Researcher: The target is a bacterial cupin, with this sequence: MTSIETKIAALGLVPHPEGGYYRQTFVSSQTLPNGRPAATSILFLLTHDNSSNFHRLDAEEIWYYHGGDPLTVHMIDALGAYSEIRIGPDSEAGQVLQAVVPPHVWFGSSVPTPTLGKAGWALVGCMVSPGFNFAGFELADRASLSSAHPEHTEIIGKLTRATD

The starting minibinder is: DKELEKLREDAENEKKDYIRQFIAYKILYKQGEYEMAKEHYKFFLKYLKNFKKFFKKFLKKLKEVLESQ

This is the structural model for those sequences.
């Protein structure tokens, strides 16, 4: 078993439909009027070869750095504007310990190519409010997203699955 | 739990995402996470249907090529 496989097992993680490996660690006992939990949270482990593909939520999501290599959250908003947030422990390098993704923004993540002295993985917490449900989750289709935002075709190709 | 260890090993070695979602469903079910397991099973079924469509088109195309020879 590799050290990544060992960490996945130790943390009790499973493959996420968007990519990466997760375990839901918190579902709020507080509910909104429609019965949806007020918040949910997961542990989320990502690698260069298995990261978060472009998806969209009907809720806010906060990413919290926990360990490993730094990662980048890539965003395309409703107007087609592209932005990035680097999540990691080195504030002097422009990394942040936590970041917010607004609702209805396409977002995905990338972990740098592993090199000597790097962990080869990134571990974050992801809190979603209102609480995550798959009804409010949309995985991007490569063709549709590229057609809608042709100026971002390269990053869309990297962060969507080949079978799209 | 040796069954759980095997399932996690299978998930790590599987390259097809929809099969990984089926394995995730099994793991979640064994962990008592029934609602989340159900969602992963839905993803498996969705992509299984898409694979069946693709495979049917592939077999049709292959048949056309072979009959043209």
């Amino acid at each position: 078993m590799t050290s990544i496989e060992t960490k996945i097992a130790a943390l009790g993680l499973v493959p996420h439909p968007e990519g990466g490996y997760y375990r839901q660690t918190f579902v709020s006992s507080q509910t909104l009027p429609n019965g949806r939990p007020a918040a949910t949270s997961i542990l989320f482990l990502l690698t260069h070869d298995n990261s978060s593909n472009f998806h969209r939520l009907d809720a806010e999501e906060i990413w919290y750095y926990h360990g490993g290599d730094p990662l980048t959250v890539h965003m395309i908003d409703a107007l087609g504007a592209y932005s990035e947030i680097r999540i990691g422990p080195d504030s002097e390098a422009g990394q942040v310990l936590q970041a917010v993704v607004p609702p209805h923004v396409w977002f995905g993540s990338s972990v740098p190519t592993p090199t000597l002295g790097k962990a080869g993985w990134a571990l974050v917490g992801c809190m979603v409010s209102p609480g995550f449900n798959f009804a409010g989750f949309e995985l991007a289709d490569r063709a549709s997203l590229s057609s809608a935002h042709p100026e971002h075709t390269e990053i869309i190709g990297k962060l969507t699955r080949a079978t799209d | 739990d040796k069954e759980l260890e095997k399932l996690r090993e299978d998930a790590e070695n599987e390259k097809k995402d929809y099969i990984r979602q089926f394995i995730a469903y099994k793991i979640l079910y064994k962990q008592g996470e029934y609602e989340m397991a159900k969602e992963h099973y839905k993803f498996f079924l969705k992509y299984l249907k898409n694979f069946k469509k693709f495979f049917k088109k592939f077999l049709k195309k292959l048949k056309e090529v072979l009959e043209s020879q």

All structures here are computed rather than measured, as is every gain, loss or lack of change.

Round 1 changes Y to F at position 47, in the binder's second helix. What happens?

Modeller: The mutation is predicted to improve binding greatly, and this design becomes the parent. Y47 only grazed target L139, whereas F47 packs against target P17, L139 and R161. Without the hydroxyl, the ring probably settles more easily into this largely nonpolar patch.

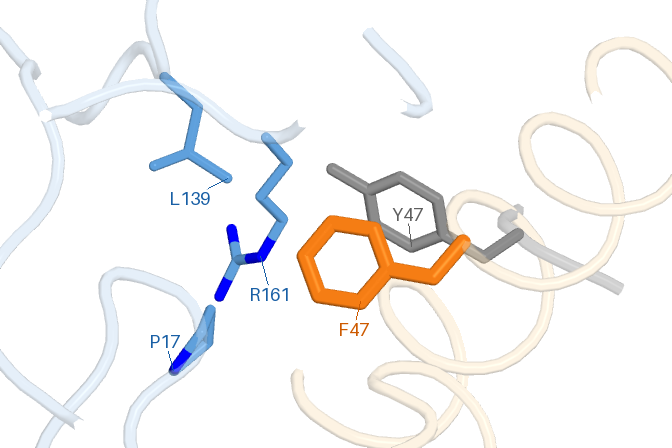
Y to F at position 47, with the old side chain in gray, the new one in orange, and target P17, L139 and R161 in blue. Each close-up shows one of several predicted models, with close polar atoms joined by dashes; the text follows the consensus of the predictions, so the two can differ.

Researcher: Round 2 is Q to A at position 21, in the first helix.

Modeller: By the score it is far inferior, so the parent stays. Q21 hydrogen-bonds to the backbone of target H16 and rests against target P17. Alanine cannot make that bond, and the variant has no reliably predicted placement, which suggests that the glutamine anchors the helix.

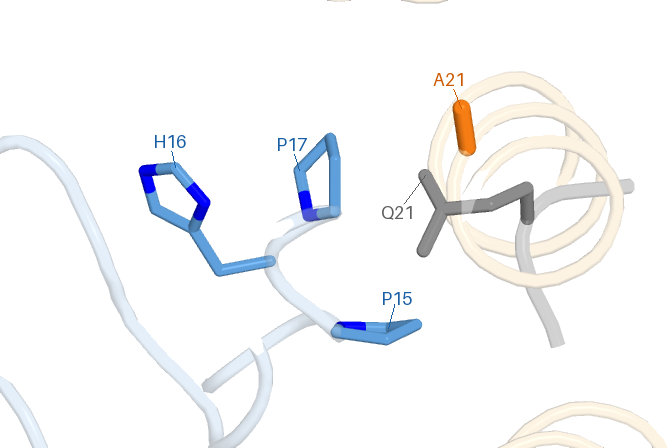
Q to A at position 21, beside target P15, H16 and P17.

Researcher: What about F to Y at position 51, in the second helix, for round 3?

Modeller: Predicted binding is about the same, and the mutation is not kept. F51 merely brushes target T163, and Y51 makes no consistent contact, so there seems little to gain or lose.

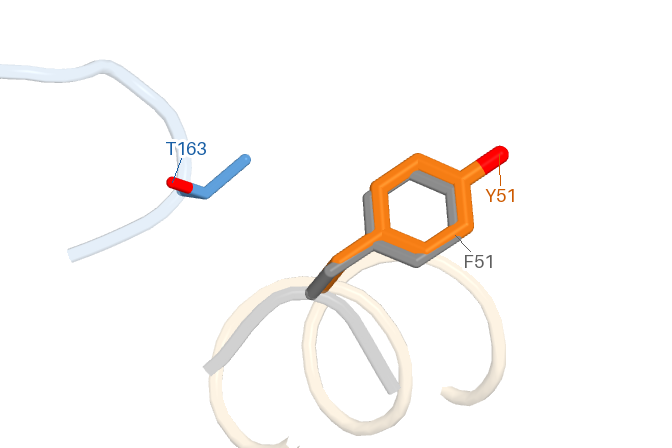
F to Y at position 51, near target T163.

Researcher: Round 4 takes Q to R at position 31, in the first helix.

Modeller: This is superior by the score and becomes the parent. Q31 had no stable contact, while the longer arginine hydrogen-bonds to the backbone of G12 in a target loop. Elsewhere, binder E14 gains a salt bridge with target R161 and binder D10 meets target A162, so the benefit may extend beyond the new bond.

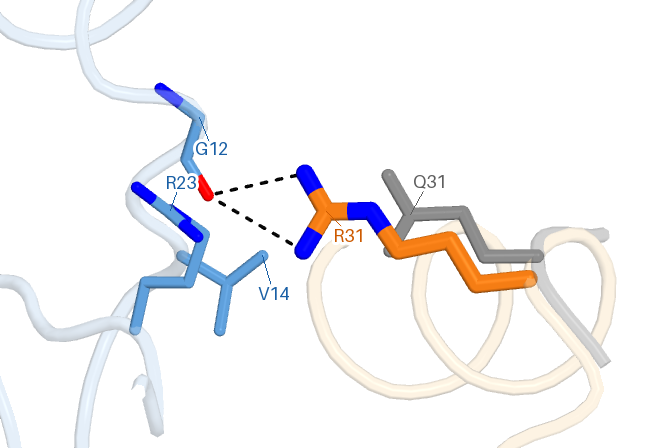
Q to R at position 31, with target G12, V14 and R23.

Researcher: Round 5 pairs E to A at position 14 with R to K at position 20, both in the first helix.

Modeller: The pair leaves predicted binding essentially unchanged, and neither is kept. Binder K20 lies against target P15 as the arginine did. Binder A14 gives up the salt bridge with target R161, which hints that this bridge is dispensable.

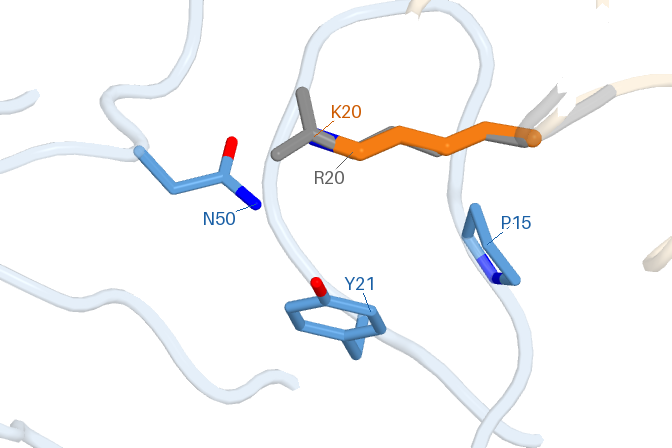
R to K at position 20, with target P15, Y21 and N50.

Researcher: In round 6, it is A to F at position 24, in the first helix, plus F to D at position 47.

Modeller: Together they are predicted to impair binding severely, and the parent stands. The binder docks differently. A24 sat against target V14, but the bulky F24 meets target P17 and F134 instead. D47 loses the ring's packing on target L139 and R161. Crowding at 24 and charge at 47 are both plausible causes, and this round cannot separate them.

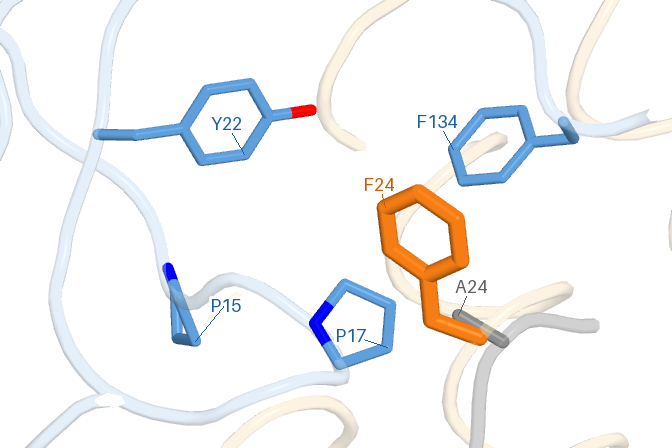
A to F at position 24, with the old binder overlaid on the new pose and target P15, P17, Y22 and F134 drawn.

Researcher: Round 7 combines E to V at position 14 and I to L at position 27, along the first helix.

Modeller: The result is level with the parent by the score, so both are dropped. Binder L27 preserves the hydrophobic contact with target V14. The new valine at 14 only skims target A162, and again the salt bridge with target R161 disappears at no evident cost.

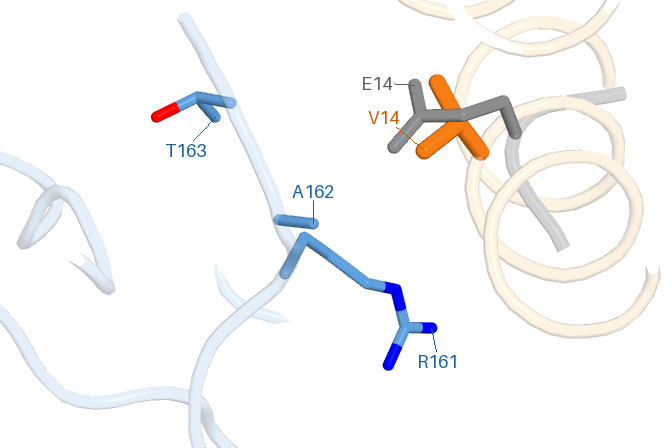
E to V at position 14, beside target R161, A162 and T163.

Researcher: How does F to L at position 43, in the second helix, fare in round 8?

Modeller: It is predicted to impair binding and is discarded. F43 spans target P17, F134, F137 and L139, while leucine retains only P17. Being hydrophobic is apparently not enough: a broad, flat ring seems necessary to cover this partly aromatic surface.

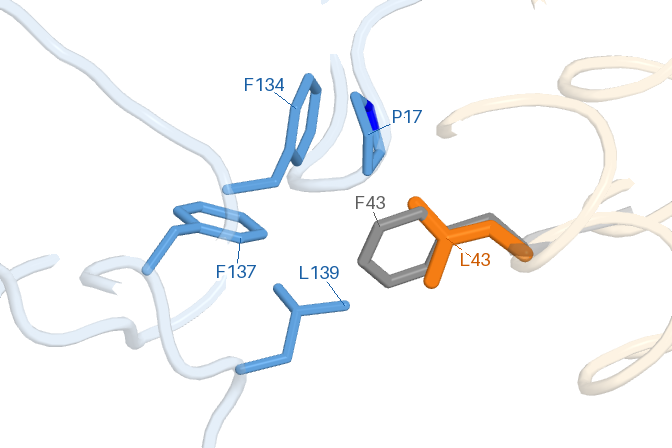
F to L at position 43, among target P17, F134, F137 and L139.

Researcher: Round 9 has L to R at position 28, in the first helix, together with F to L at position 43.

Modeller: This design is far inferior by the score, and the parent remains. L28 lightly touched target V14 and Y22, and F43 covered its patch, but now no dependable pose emerges. The drop exceeds that for L43 alone, so R28 probably adds harm, perhaps by bringing charge against nonpolar surface.

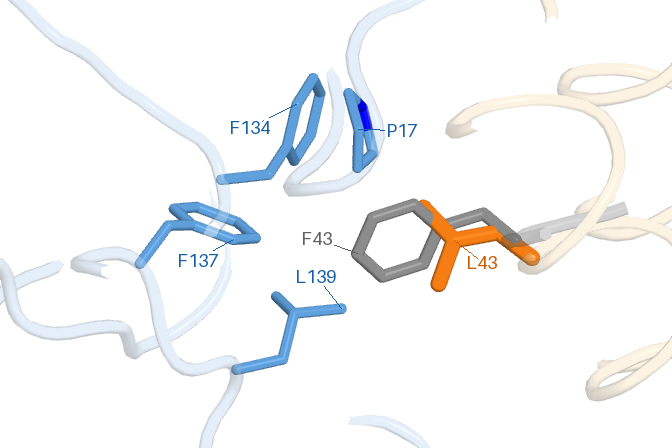
F to L at position 43, shown with target P17, F134, F137 and L139.

Researcher: For round 10, Q to W at position 21?

Modeller: Predicted binding is greatly impaired, and the mutation is rejected. Tryptophan still touches target P17 but loses the hydrogen bond to the backbone of target H16. Binder E14 and F47 also lose contact with target R161. Both a small and a large replacement fare badly, which points to glutamine's amide as the valuable feature.

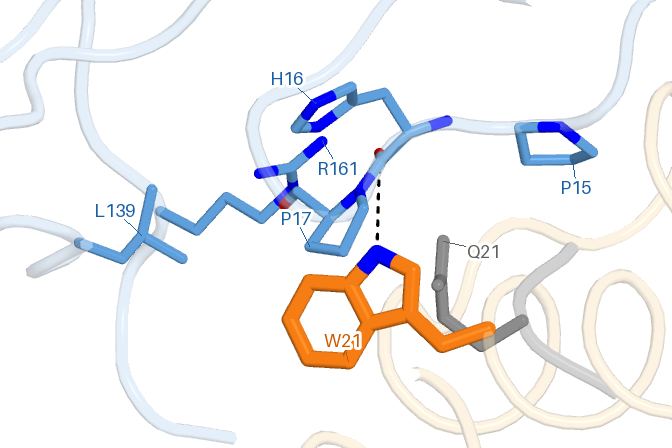
Q to W at position 21, with target P15, H16, P17, L139 and R161.

Researcher: Round 11 is E to D at position 39, in the second helix.

Modeller: The score shows no real difference, so the parent keeps E39. Either acid lies against target F134, and shortening the side chain by one carbon seems to matter little.

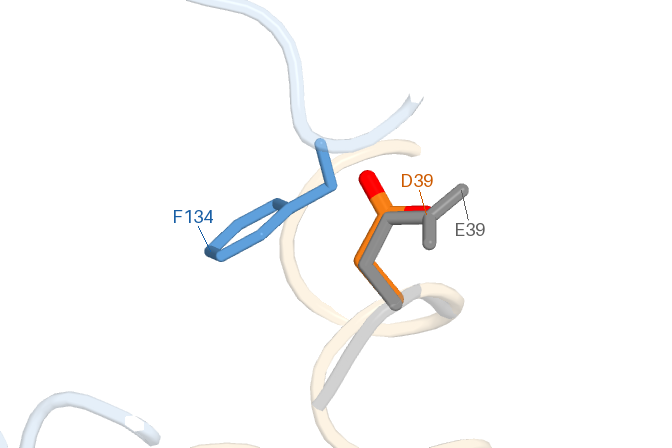
E to D at position 39, next to target F134.

Researcher: Round 12 brings E to Y at position 14 and R to N at position 31.

Modeller: Their combined effect on predicted binding is neutral, and neither carries forward. Binder Y14 trades the salt bridge for packing on target R161 and A162, plus a hydrogen bond to the A162 backbone. Binder N31 loses the bond to target G12. A gain may offset a loss, though neither mutation is tested alone.

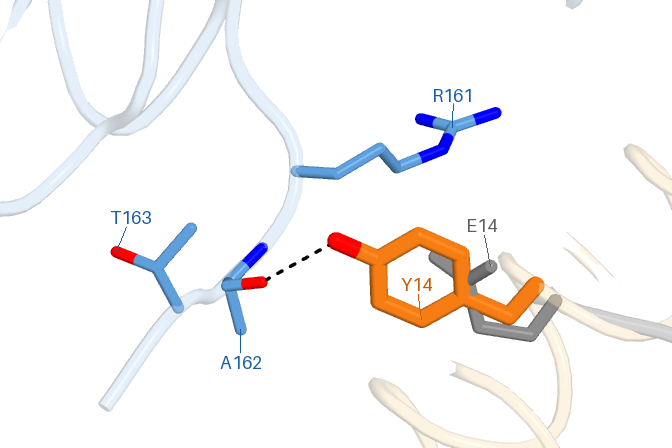
E to Y at position 14, beside target R161, A162 and T163.

Researcher: And F to Y at position 43, in round 13?

Modeller: It matches the parent by the score and is not adopted. Tyrosine keeps all four contacts, with target P17, F134, F137 and L139. Set beside the leucine result, this suggests that the ring is what counts and that a hydroxyl is tolerated here.

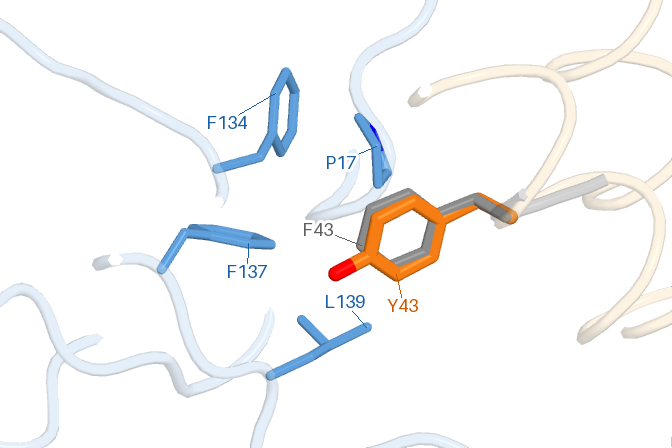
F to Y at position 43, among target P17, F134, F137 and L139.

Researcher: Round 14 changes neighbours in the second helix: K to R at position 53 and F to N at position 54.

Modeller: The pair is predicted to improve binding, giving a new parent. K53 hardly reached target D164, but R53 forms a salt bridge with it and hydrogen-bonds to the backbone of target T163. F54 leaned on target A162 and T163, whereas N54 hydrogen-bonds to the A162 backbone. Polar partners plausibly suit this loop at the end of the target chain. Binder D10 also gains a salt bridge with target R142. This round alone cannot divide the credit.

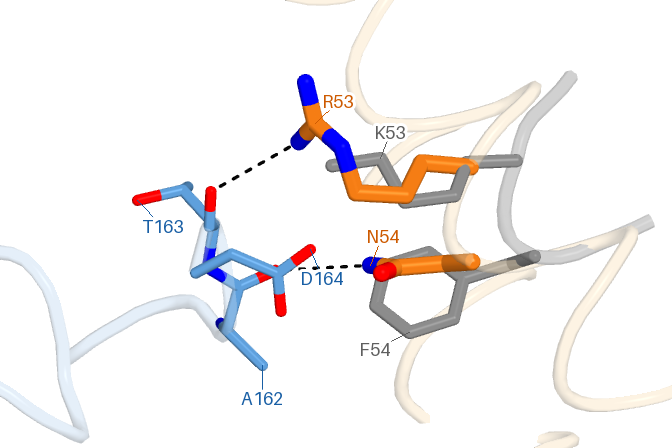
K to R at position 53 and F to N at position 54, with target A162, T163 and D164.

Researcher: Round 15 then takes R to Q at position 53.

Modeller: Predicted binding hardly moves, and R53 stays. Glutamine loses both the salt bridge and the backbone bond, only brushing target T163 and D164. Those interactions thus appear to add little, and the previous gain may owe more to binder N54.

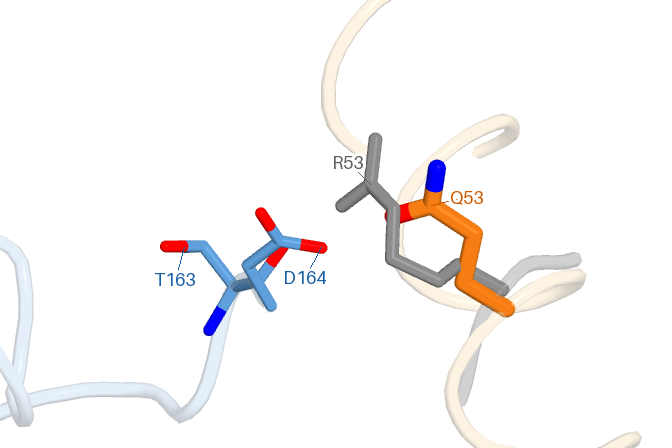
R to Q at position 53, near target T163 and D164.

Researcher: What does round 16 give, with D to E at position 10, in the first helix?

Modeller: A design that is inferior by the score, so D10 is retained. Aspartate makes a salt bridge with R142 in a target helix, while glutamate lies against target A162 instead. Binder F47 also loses contact with target P17. The charge is identical, so the extra length probably spoils the geometry.

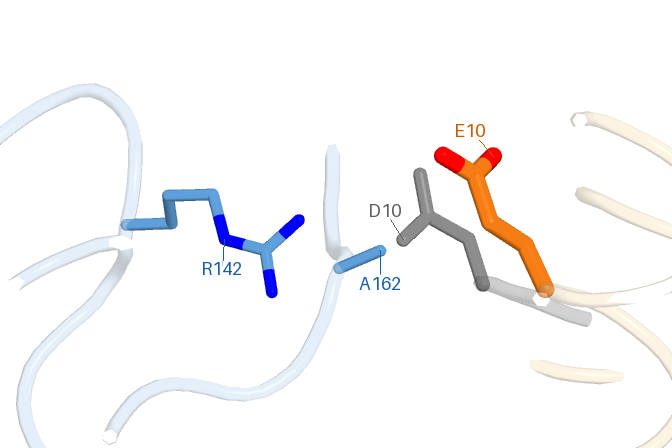
D to E at position 10, with target R142 and A162.

Researcher: Round 17 is N to L at position 13, also in the first helix.

Modeller: It neither improves nor impairs predicted binding appreciably, and is left out. Both side chains rest against target R161, a contact that seems indifferent to their polarity.

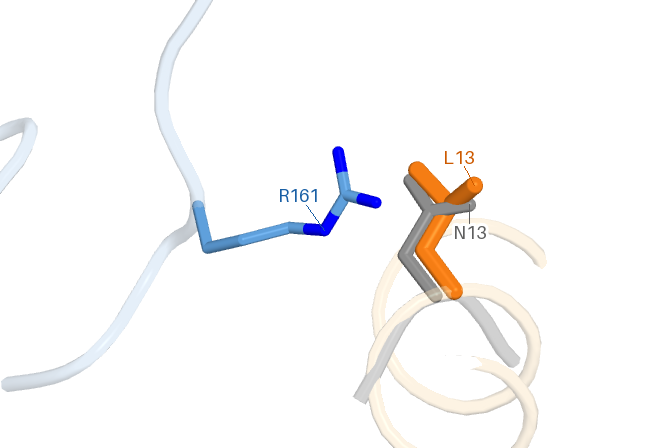
N to L at position 13, beside target R161.

Researcher: Round 18 joins R to Y at position 20 with F to L at position 43.

Modeller: By the score this is inferior, and the parent is unchanged. Binder Y20 keeps the contact with target P15 and removes a positive charge near target R161. L43 touches target P17 and F134 but loses F137. Leucine alone was unfavorable on an earlier parent, making it the likelier cause.

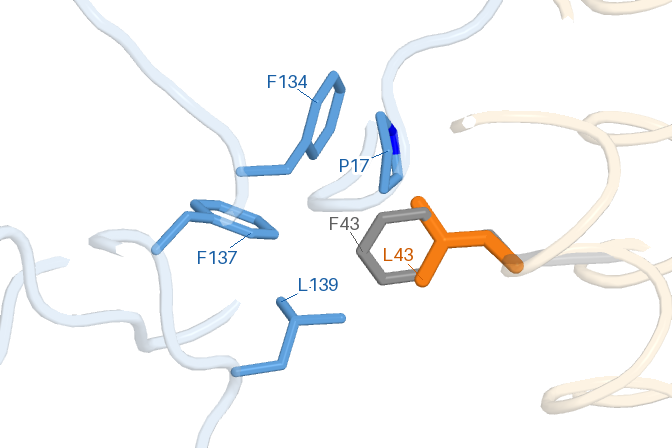
F to L at position 43, alongside target P17, F134, F137 and L139.

Researcher: Round 19 has R to E at position 20 and Q to N at position 21.

Modeller: These are predicted to impair binding, so neither is kept. Binder E20 still lies against target P15. N21 retains an amide but is one carbon shorter, missing the backbone of target H16 and only grazing target P17. That lost bond fits the other results at 21, though E20 may contribute.

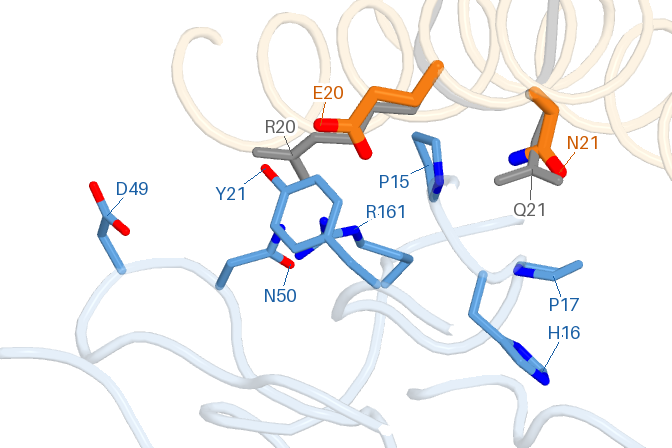
R to E at position 20 and Q to N at position 21, with target P15, H16, P17, Y21, D49, N50 and R161.

Researcher: Which design is best overall?

Modeller: The one from round 14, which is far superior to the start by the score and has a confidently predicted interface. It carries Y to F at position 47, Q to R at position 31, K to R at position 53 and F to N at position 54.

Its sequence is: DKELEKLREDAENEKKDYIRQFIAYKILYKRGEYEMAKEHYKFFLKFLKNFKRNFKKFLKKLKEVLESQ

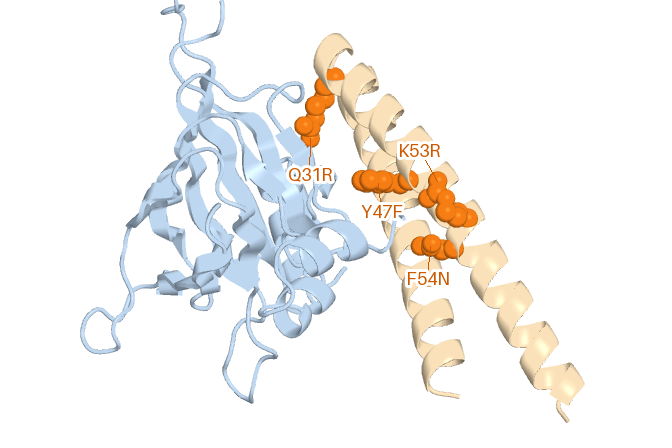
The whole final complex, with the target in pale blue, the binder in pale orange, and side chains that differ from the start as orange spheres.

Researcher: So what does this target want from a binder?

Modeller: The predictions favor aromatic rings on the second helix, covering target P17, F134, F137 and L139: F or Y at binder position 43, and F at 47. On the first helix they favor Q21, which reaches the backbone of target H16, with A24, I27 and L28 providing nonpolar contact with target V14.

Around that core, they favor binder R31 bonding to target G12, D10 pairing with target R142, and probably N54 bonding to target A162. Binder positions 13, 14, 39, 51 and 53 look tolerant of the changes tried, so not every salt bridge needs preserving.

They argue against replacing Q21, putting leucine at 43 or lengthening D10. Bulk at 24 and charge at 28 or 47 also look risky, although those appear only in paired mutations.